Client: The target is a DCC family thiol-disulfide oxidoreductase from Spirulina, possibly just one domain of it: MANPRYHVIYDGNCNLCVTFTQLLEQFDRGHLFDYTPMQDEATLAQWGIACQSGALGMILLDAQNPNHKWQGSAAAEEIARLLPLGDLFVQMYRNIPGMKPMGDRIYDQVRDNRYAWFGERESTYYSERRST

The starting minibinder is: NLPSFIHFIAFQIRQIRRSAEINREIRRLRERAREAGGEEAERLRRRIRELEARRERLIREALLHIIHHAIHGQ

Predicted complex (target, then binder):
Amino acid sequence: MANPRYHVIYDGNCNLCVTFTQLLEQFDRGHLFDYTPMQDEATLAQWGIACQSGALGMILLDAQNPNHKWQGSAAAEEIARLLPLGDLFVQMYRNIPGMKPMGDRIYDQVRDNRYAWFGERESTYYSERRST
Amino acid sequence: NLPSFIHFIAFQIRQIRRSAEINREIRRLRERAREAGGEEAERLRRRIRELEARRERLIREALLHIIHHAIHGQ
């Protein structure tokens, strides 16, 4: 569709992040999301985002309220919430004591080690469902 | 239950270890390919593509396994 509800900003040089993005593309099929690599600085500038590669992790933007954004583990969590049946699973995740703090720490570890564990791409992945 | 969770964690750690080893091998082969010429460079690039495909499968399996575990509680 021409007007997505959210913009997903991902690390286009990270194999893990690209694989996640590709799975999300296949599952969502353009219903909610478009996808922009954080390496596309011109597009990020249009949204008022000064993205530091790797420092912020994934970013999710509300396309209809650009001041509303989620970063890092919060972005991953909100993406999960928005998918079919995702709100139910995220509510359970949030309500189990200790689960969310552990998930946030795991996310940070994965983010910080993503290239060493899963490799870096030679060229940036640009989604066919990217904005603009 | 606890045995299922332990198996889930062990699987994820194994996928990470395997992927990291593939990364190191690809890095070594890329260095050789830059120094080599012609047929040797092309042979090395074919091996790199094979390893990249295996790495992609490991990553995809790990992500899908997380989804499966979340849905079925394994």

Consultant: Every structure and binding outcome here is a prediction from a modelled interface, not a measurement.

Client: After N23D and H68F, how well does the binder bind?

Consultant: Probably far less well than the starting design, which remains our baseline. The binder's N23, on its first helix, hydrogen-bonds to the backbone of target A116 and W117. D23 instead forms a salt bridge with target R121, the pose shifts, and binder A20 loses its backbone hydrogen bond to W117. Position 68 has no lasting contact either way. Aspartate lacks asparagine's hydrogen-bond donor, which may be the trouble.

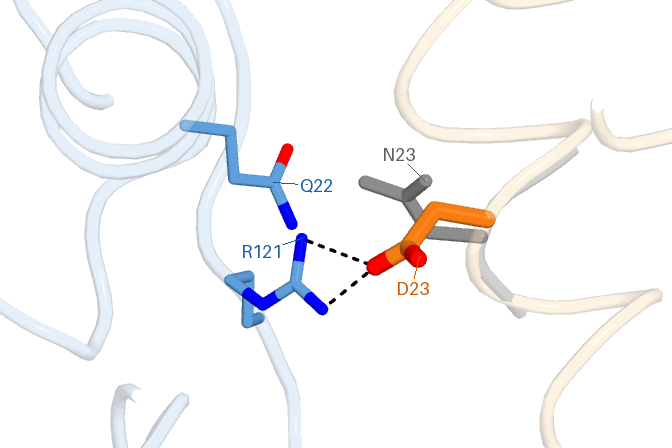
N23D near target Q22 and R121, with the old binder laid onto the new pose, the old side chain gray, the new one orange and target residues blue. Here and below, any dashes link polar atoms that lie close in one sampled model; the text counts only contacts that most of the models share.

Client: Rank I59V with A70L against the baseline. Which binds more strongly?

Consultant: The baseline is predicted to bind more strongly. On the binder's second helix, I59 rests against target N15, L16, T19 and F118, and the shorter valine loses N15. L70 settles against target F89, which alanine only grazes, and binder R55 gains contact with target G119. However, binder E52 now sits near the similarly negative target E122. Thinner packing and that repulsion may outweigh the gains.

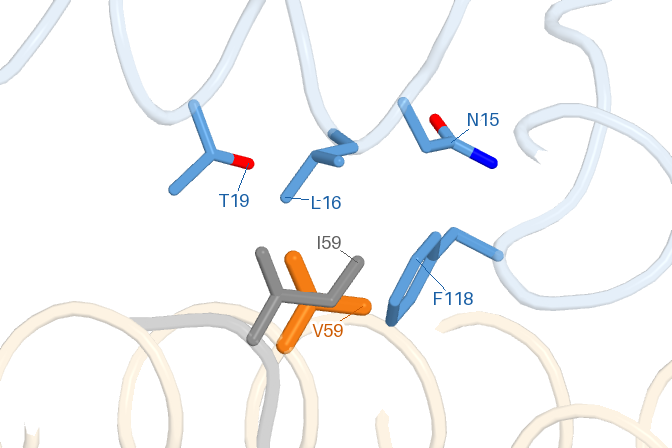
I59V with target N15, L16, T19 and F118.

Client: After R55A and L63A, does binding go down?

Consultant: Yes, predicted binding goes down. Binder R55 only brushes the target, but L63 nestles among target L16, T19, F20 and L23. A63 keeps just a faint touch on L23, and binder L64 loses that residue. The first helix rearranges its hydrogen bonds, with N23 trading target A116 for F118 and R30 reaching the backbone of target E120. The emptied hydrophobic patch seems the likelier cost.

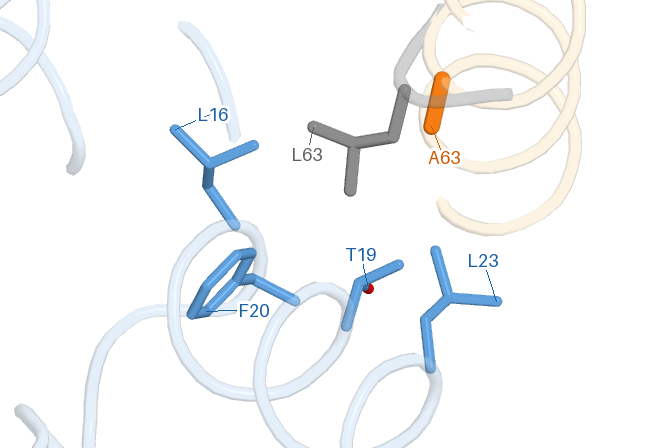
L63A with target L16, T19, F20 and L23.

Client: How would you characterise the impact of N23I and I59M on the bound state?

Consultant: It is predicted to be greatly destabilised, and no reliable pose emerges. Isoleucine cannot make the side-chain hydrogen bonds of binder N23, while methionine puts a longer, more flexible chain where I59 fits against target L16 and F118. Either could be responsible.

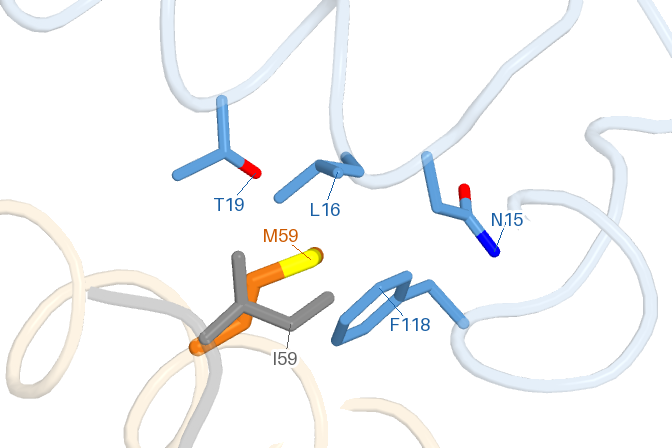
I59M with target N15, L16, T19 and F118.

Client: Is the mutant with N23L and L63I a stronger binder?

Consultant: No, it's predicted to be far weaker, with no trustworthy placement on the target. Leucine again removes the binder's polar link to target A116 and W117. Isoleucine keeps position 63 hydrophobic but branches closer to the backbone, so it may fit differently between target L16 and L23.

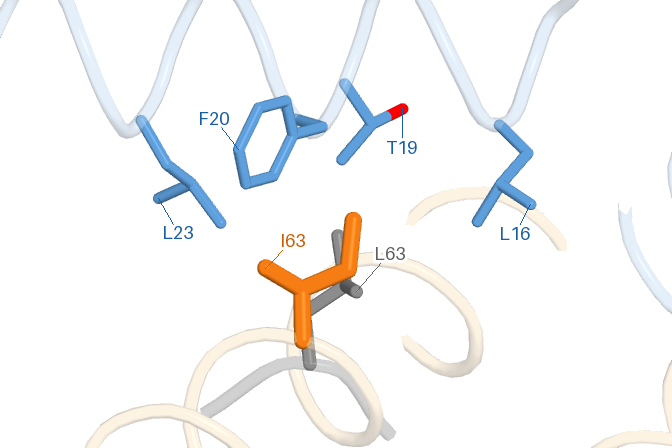
L63I with target L16, T19, F20 and L23.

Client: How well does the binder do with S19W and R55H?

Consultant: Probably much less well than before, and its position becomes uncertain. Binder S19 hydrogen-bonds to the backbone of target W117, a close approach that may leave no room for tryptophan. Histidine replaces an arginine that only skims target N15, F118 and G119, so I suspect S19W more.

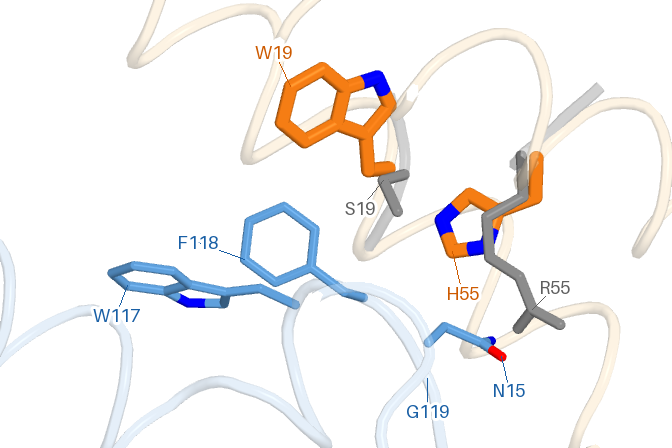
R55H and S19W with target N15, W117, F118 and G119.

Client: Which binds more strongly, the baseline or the mutant with I16V and A70I?

Consultant: The mutant appears stronger in the prediction, so it becomes the baseline. Binder V16 keeps isoleucine's contacts with target W117 and F118. I70 lies against target A80 and F89, where alanine hardly reaches F89. Binder A20 also gains packing against target W117, and binder I67 against target L23. Burying more hydrophobic surface plausibly helps, though the two mutations cannot be credited separately.

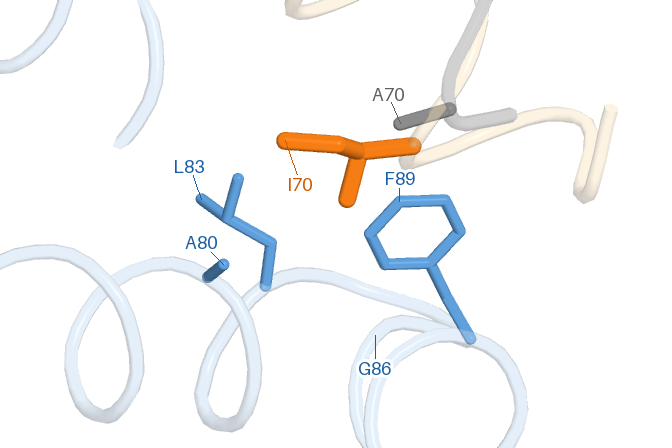
A70I with target A80, L83, G86 and F89, the old binder laid onto the new pose.

Client: Do S19F and L63A lower binding from this new baseline?

Consultant: Yes, predicted binding falls steeply, leaving no dependable pose. Binder S19 bonds to the backbone of target W117 and sits against F118, and phenylalanine brings bulk without a hydroxyl. Alanine meanwhile removes most of the side chain that fills the patch around target F20. The earlier L63A mutant keeps a pose, which hints that S19F adds damage, although the backgrounds differ.

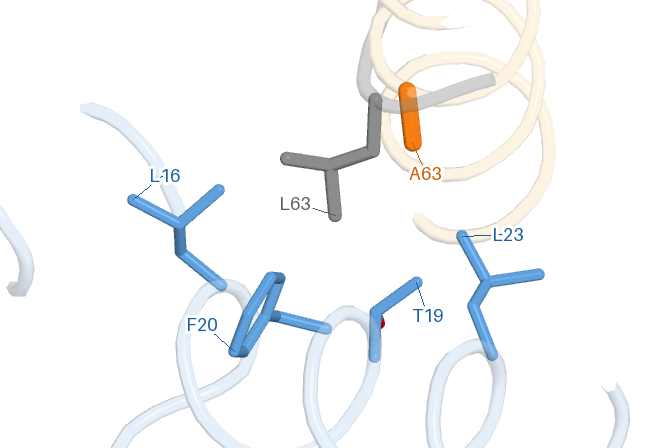
L63A with target L16, T19, F20 and L23, the mutant laid onto the baseline pose.

Client: What do V16Q and R60N do to the bound state?

Consultant: They are expected to destabilise it severely, and the binder finds no convincing position. Glutamine puts a polar amide where binder V16 meets the aromatic rings of target W117 and F118. Asparagine shortens binder R60, which leans on target T19. Both changes could weaken the packing.

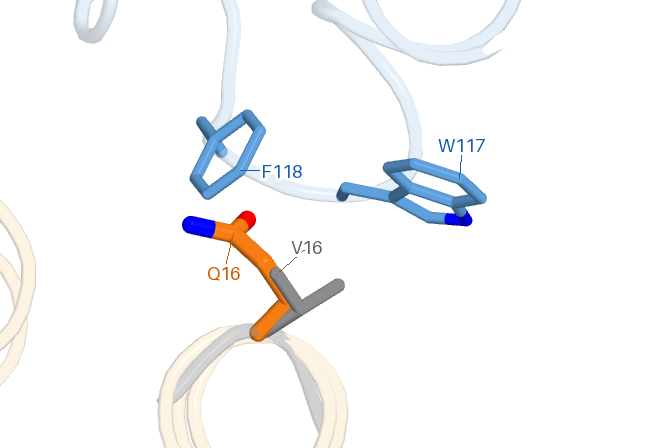
V16Q with target W117 and F118, the mutant laid onto the baseline pose.

Client: Do N23D and R55F make a stronger binder?

Consultant: No, a far weaker one by prediction, with no reliable pose. Binder N23 can donate hydrogen bonds to the backbone of target A116 and W117, whereas aspartate's negative charge would be poorly matched to carbonyl oxygens. F55 replaces a marginal contact. Both N23D mutants fare very badly, which points toward the aspartate without proving it.

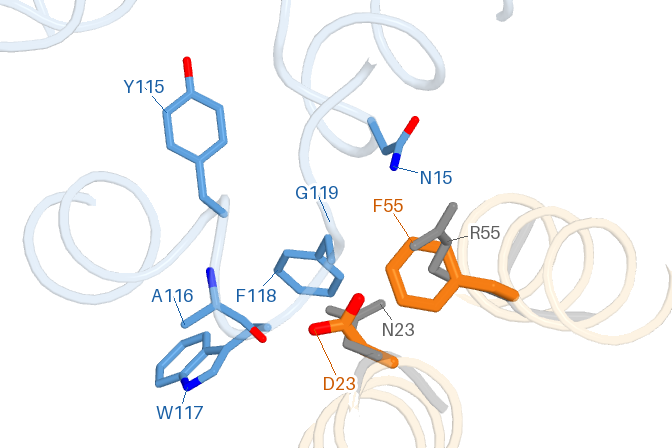
N23D and R55F with target N15 and Y115 through G119, the mutant laid onto the baseline pose.

Client: After V16F and I59R, how well does it bind?

Consultant: Probably far less well, and the modelled placement is too uncertain to show new contacts. Binder V16 and I59 both touch target F118, one from each helix. Phenylalanine may crowd that junction, while arginine brings a charge into the largely hydrophobic surroundings of target L16 and F118.

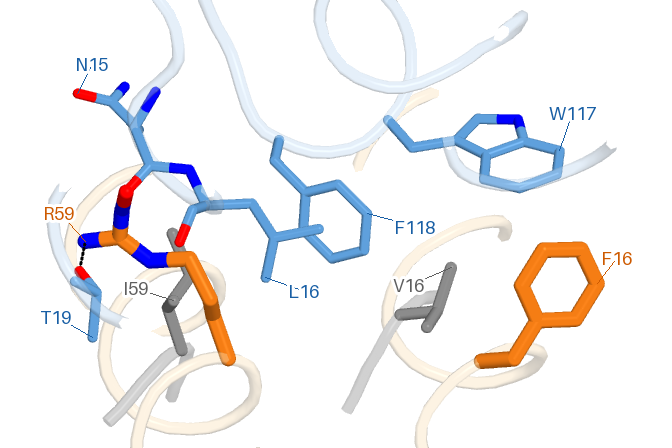
I59R and V16F with target N15, L16, T19, W117 and F118.

Client: Where does the mutant with V16D and Q74N rank against the baseline?

Consultant: The baseline is predicted to bind much more strongly, and the mutant has no credible pose. Binder Q74, at the chain's end, makes no persistent contact. That leaves V16D as the main suspect, since burying a carboxylate against target W117 and F118 would strip away its water with little in return.

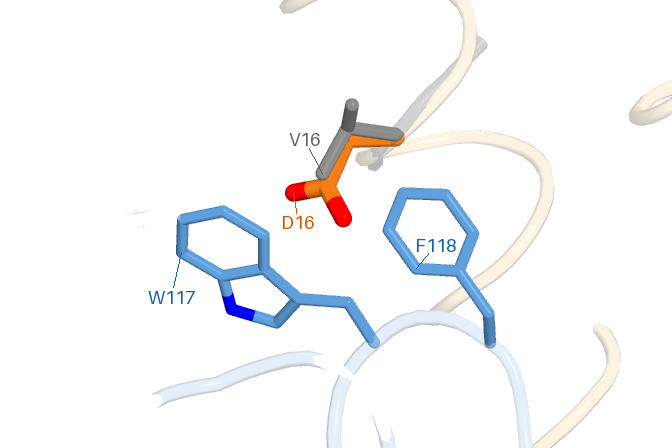
V16D with target W117 and F118, the mutant laid onto the baseline pose.

Client: With S19M and R60V, does binding drop?

Consultant: Yes, it is predicted to drop sharply, with no well-defined complex. Methionine is more flexible than the aromatic residues tried at binder position 19, but it too is larger than serine and lacks the hydroxyl that can bond to target W117. Valine may also fall short of target T19, which binder R60 reaches.

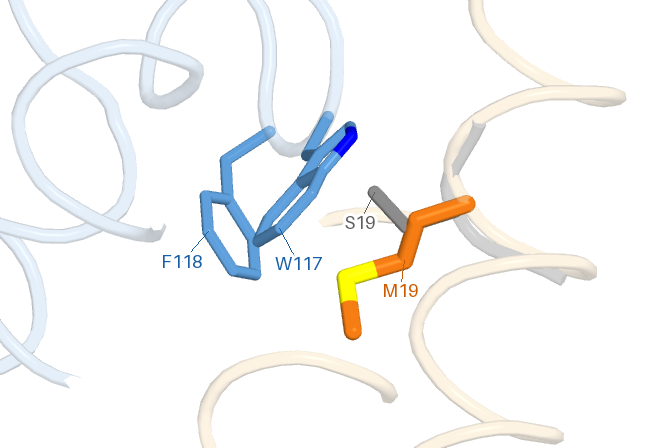
S19M with target W117 and F118.

Client: How do R55F and L63Q affect the bound state?

Consultant: The prediction has it heavily destabilised, without a pose to trust. Glutamine is roughly leucine's size, but its polar tip seems ill suited to target L16, F20 and L23, which surround binder L63. Binder R55 makes only glancing contact, though both R55F mutants do very poorly, so I cannot call that mutation harmless.

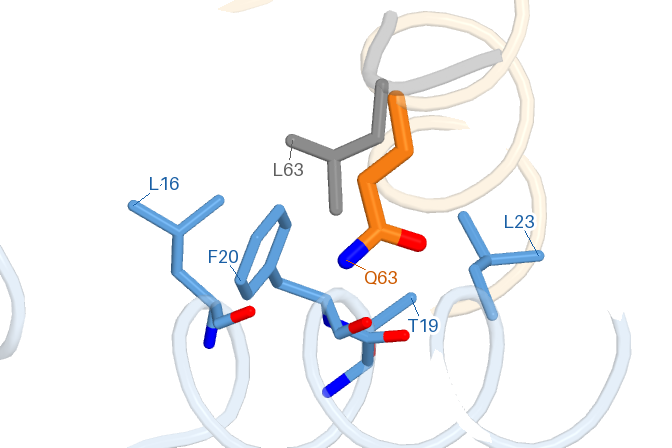
L63Q with target L16, T19, F20 and L23, the mutant laid onto the baseline pose.

Client: Is the mutant carrying N23W and R60W stronger?

Consultant: No, it's expected to bind far more weakly, and no clear binding position emerges. One tryptophan replaces the binder's compact amide beside the backbone of target A116 and W117, and the other replaces a flexible arginine against target T19. The rigid rings may simply not fit.

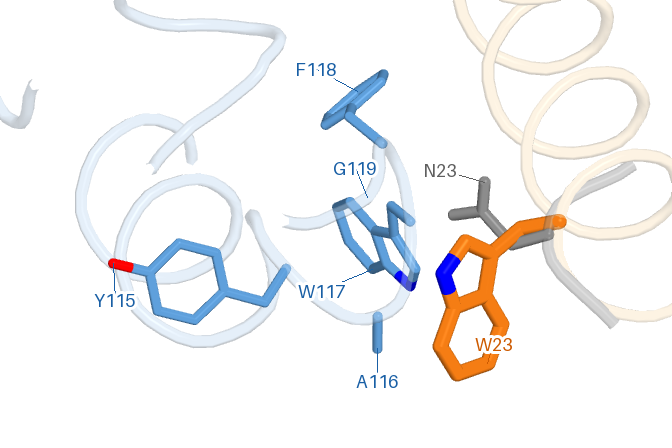
N23W with target Y115 through G119, the mutant laid onto the baseline pose.

Client: How well does the binder bind after R27L and R30K?

Consultant: Probably better than before, and both mutations carry into the baseline. Binder R30 scarcely reaches target E122 in the previous baseline, whereas K30 forms a salt bridge with it. Position 27 has no regular contact as either residue. Elsewhere, binder F5 gains target M102, N23 swaps its bond to the W117 backbone for one to Y115, and I70 loses target A80. The charge pair may help, but R27L could contribute indirectly, since leucine favors helices.

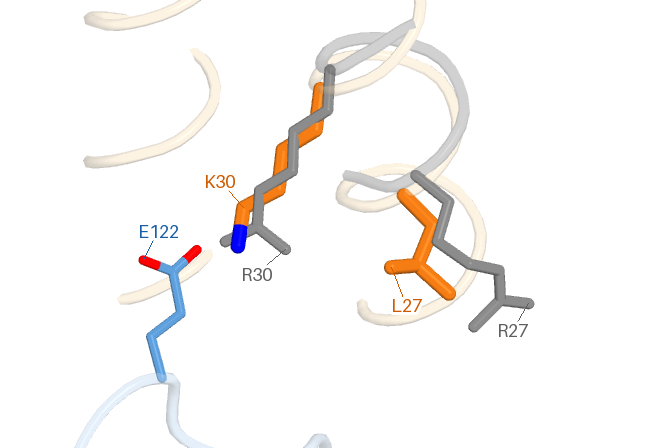
R30K and R27L with target E122.

Client: How do V16I and I70A together rank against that baseline?

Consultant: The baseline is predicted to bind more strongly and is kept. These mutations restore two starting residues. Binder I16 meets target W117 and F118 just as valine does, while A70 gives up most of isoleucine's contact with target F89. That suggests position 70 matters, although positions 16 and 70 again change together.

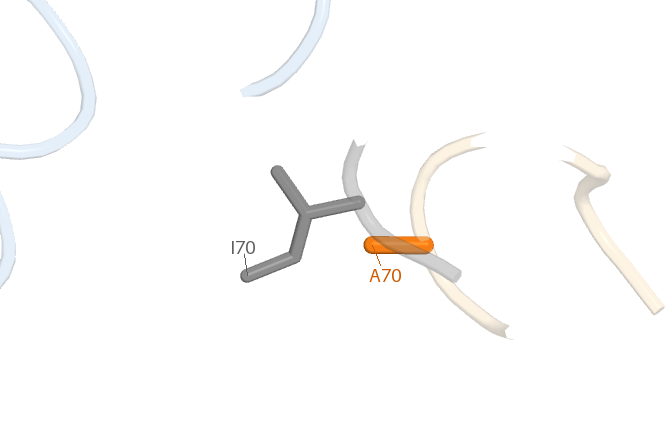
I70A, the old binder laid onto the new pose, with no target residue close enough to be drawn.

Client: Which design is best overall?

Consultant: The one carrying I16V, R27L, R30K and A70I. It is predicted to bind better than the start, and its interface is modelled with confidence: NLPSFIHFIAFQIRQVRRSAEINREILRLKERAREAGGEEAERLRRRIRELEARRERLIREALLHIIHHIIHGQ

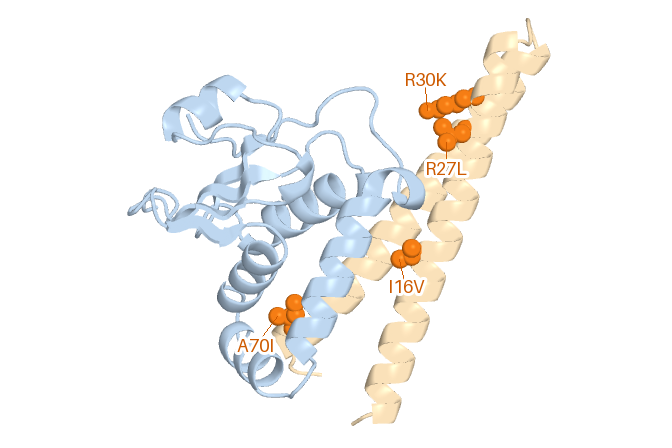
The final complex, with the target pale blue, the binder pale orange and side chains that differ from the start as orange spheres.

Client: What does this target want from a binder?

Consultant: The predictions favor hydrophobic packing combined with hydrogen bonds to the target's backbone. On the binder's first helix, they favor a compact nonpolar residue at 16 against target W117 and F118, serine at 19 and alanine at 20 close to W117, and asparagine at 23 bonding to the backbone of Y115 and A116. Lysine at 30 pairs with target E122, and binder F5 lies against target M99 and M102.

On the second helix, they favor I59 and L63 filling the target surface formed by L16, T19, F20, L23 and F118, with R60 against T19. Binder L64 and I67 cover target L23, I70 reaches target F89, and I71 meets target F27. Reaching F89 is not enough by itself, as the leucine mutant at 70 shows.

The predictions argue against polar, charged or aromatic residues at binder position 16, bulk at 19, replacing N23, and shrinking, reshaping or adding polarity to 59 and 63. Mutants that replace R55 or R60 also all fare worse. Since every mutation comes paired with another, these preferences for single positions remain inferences.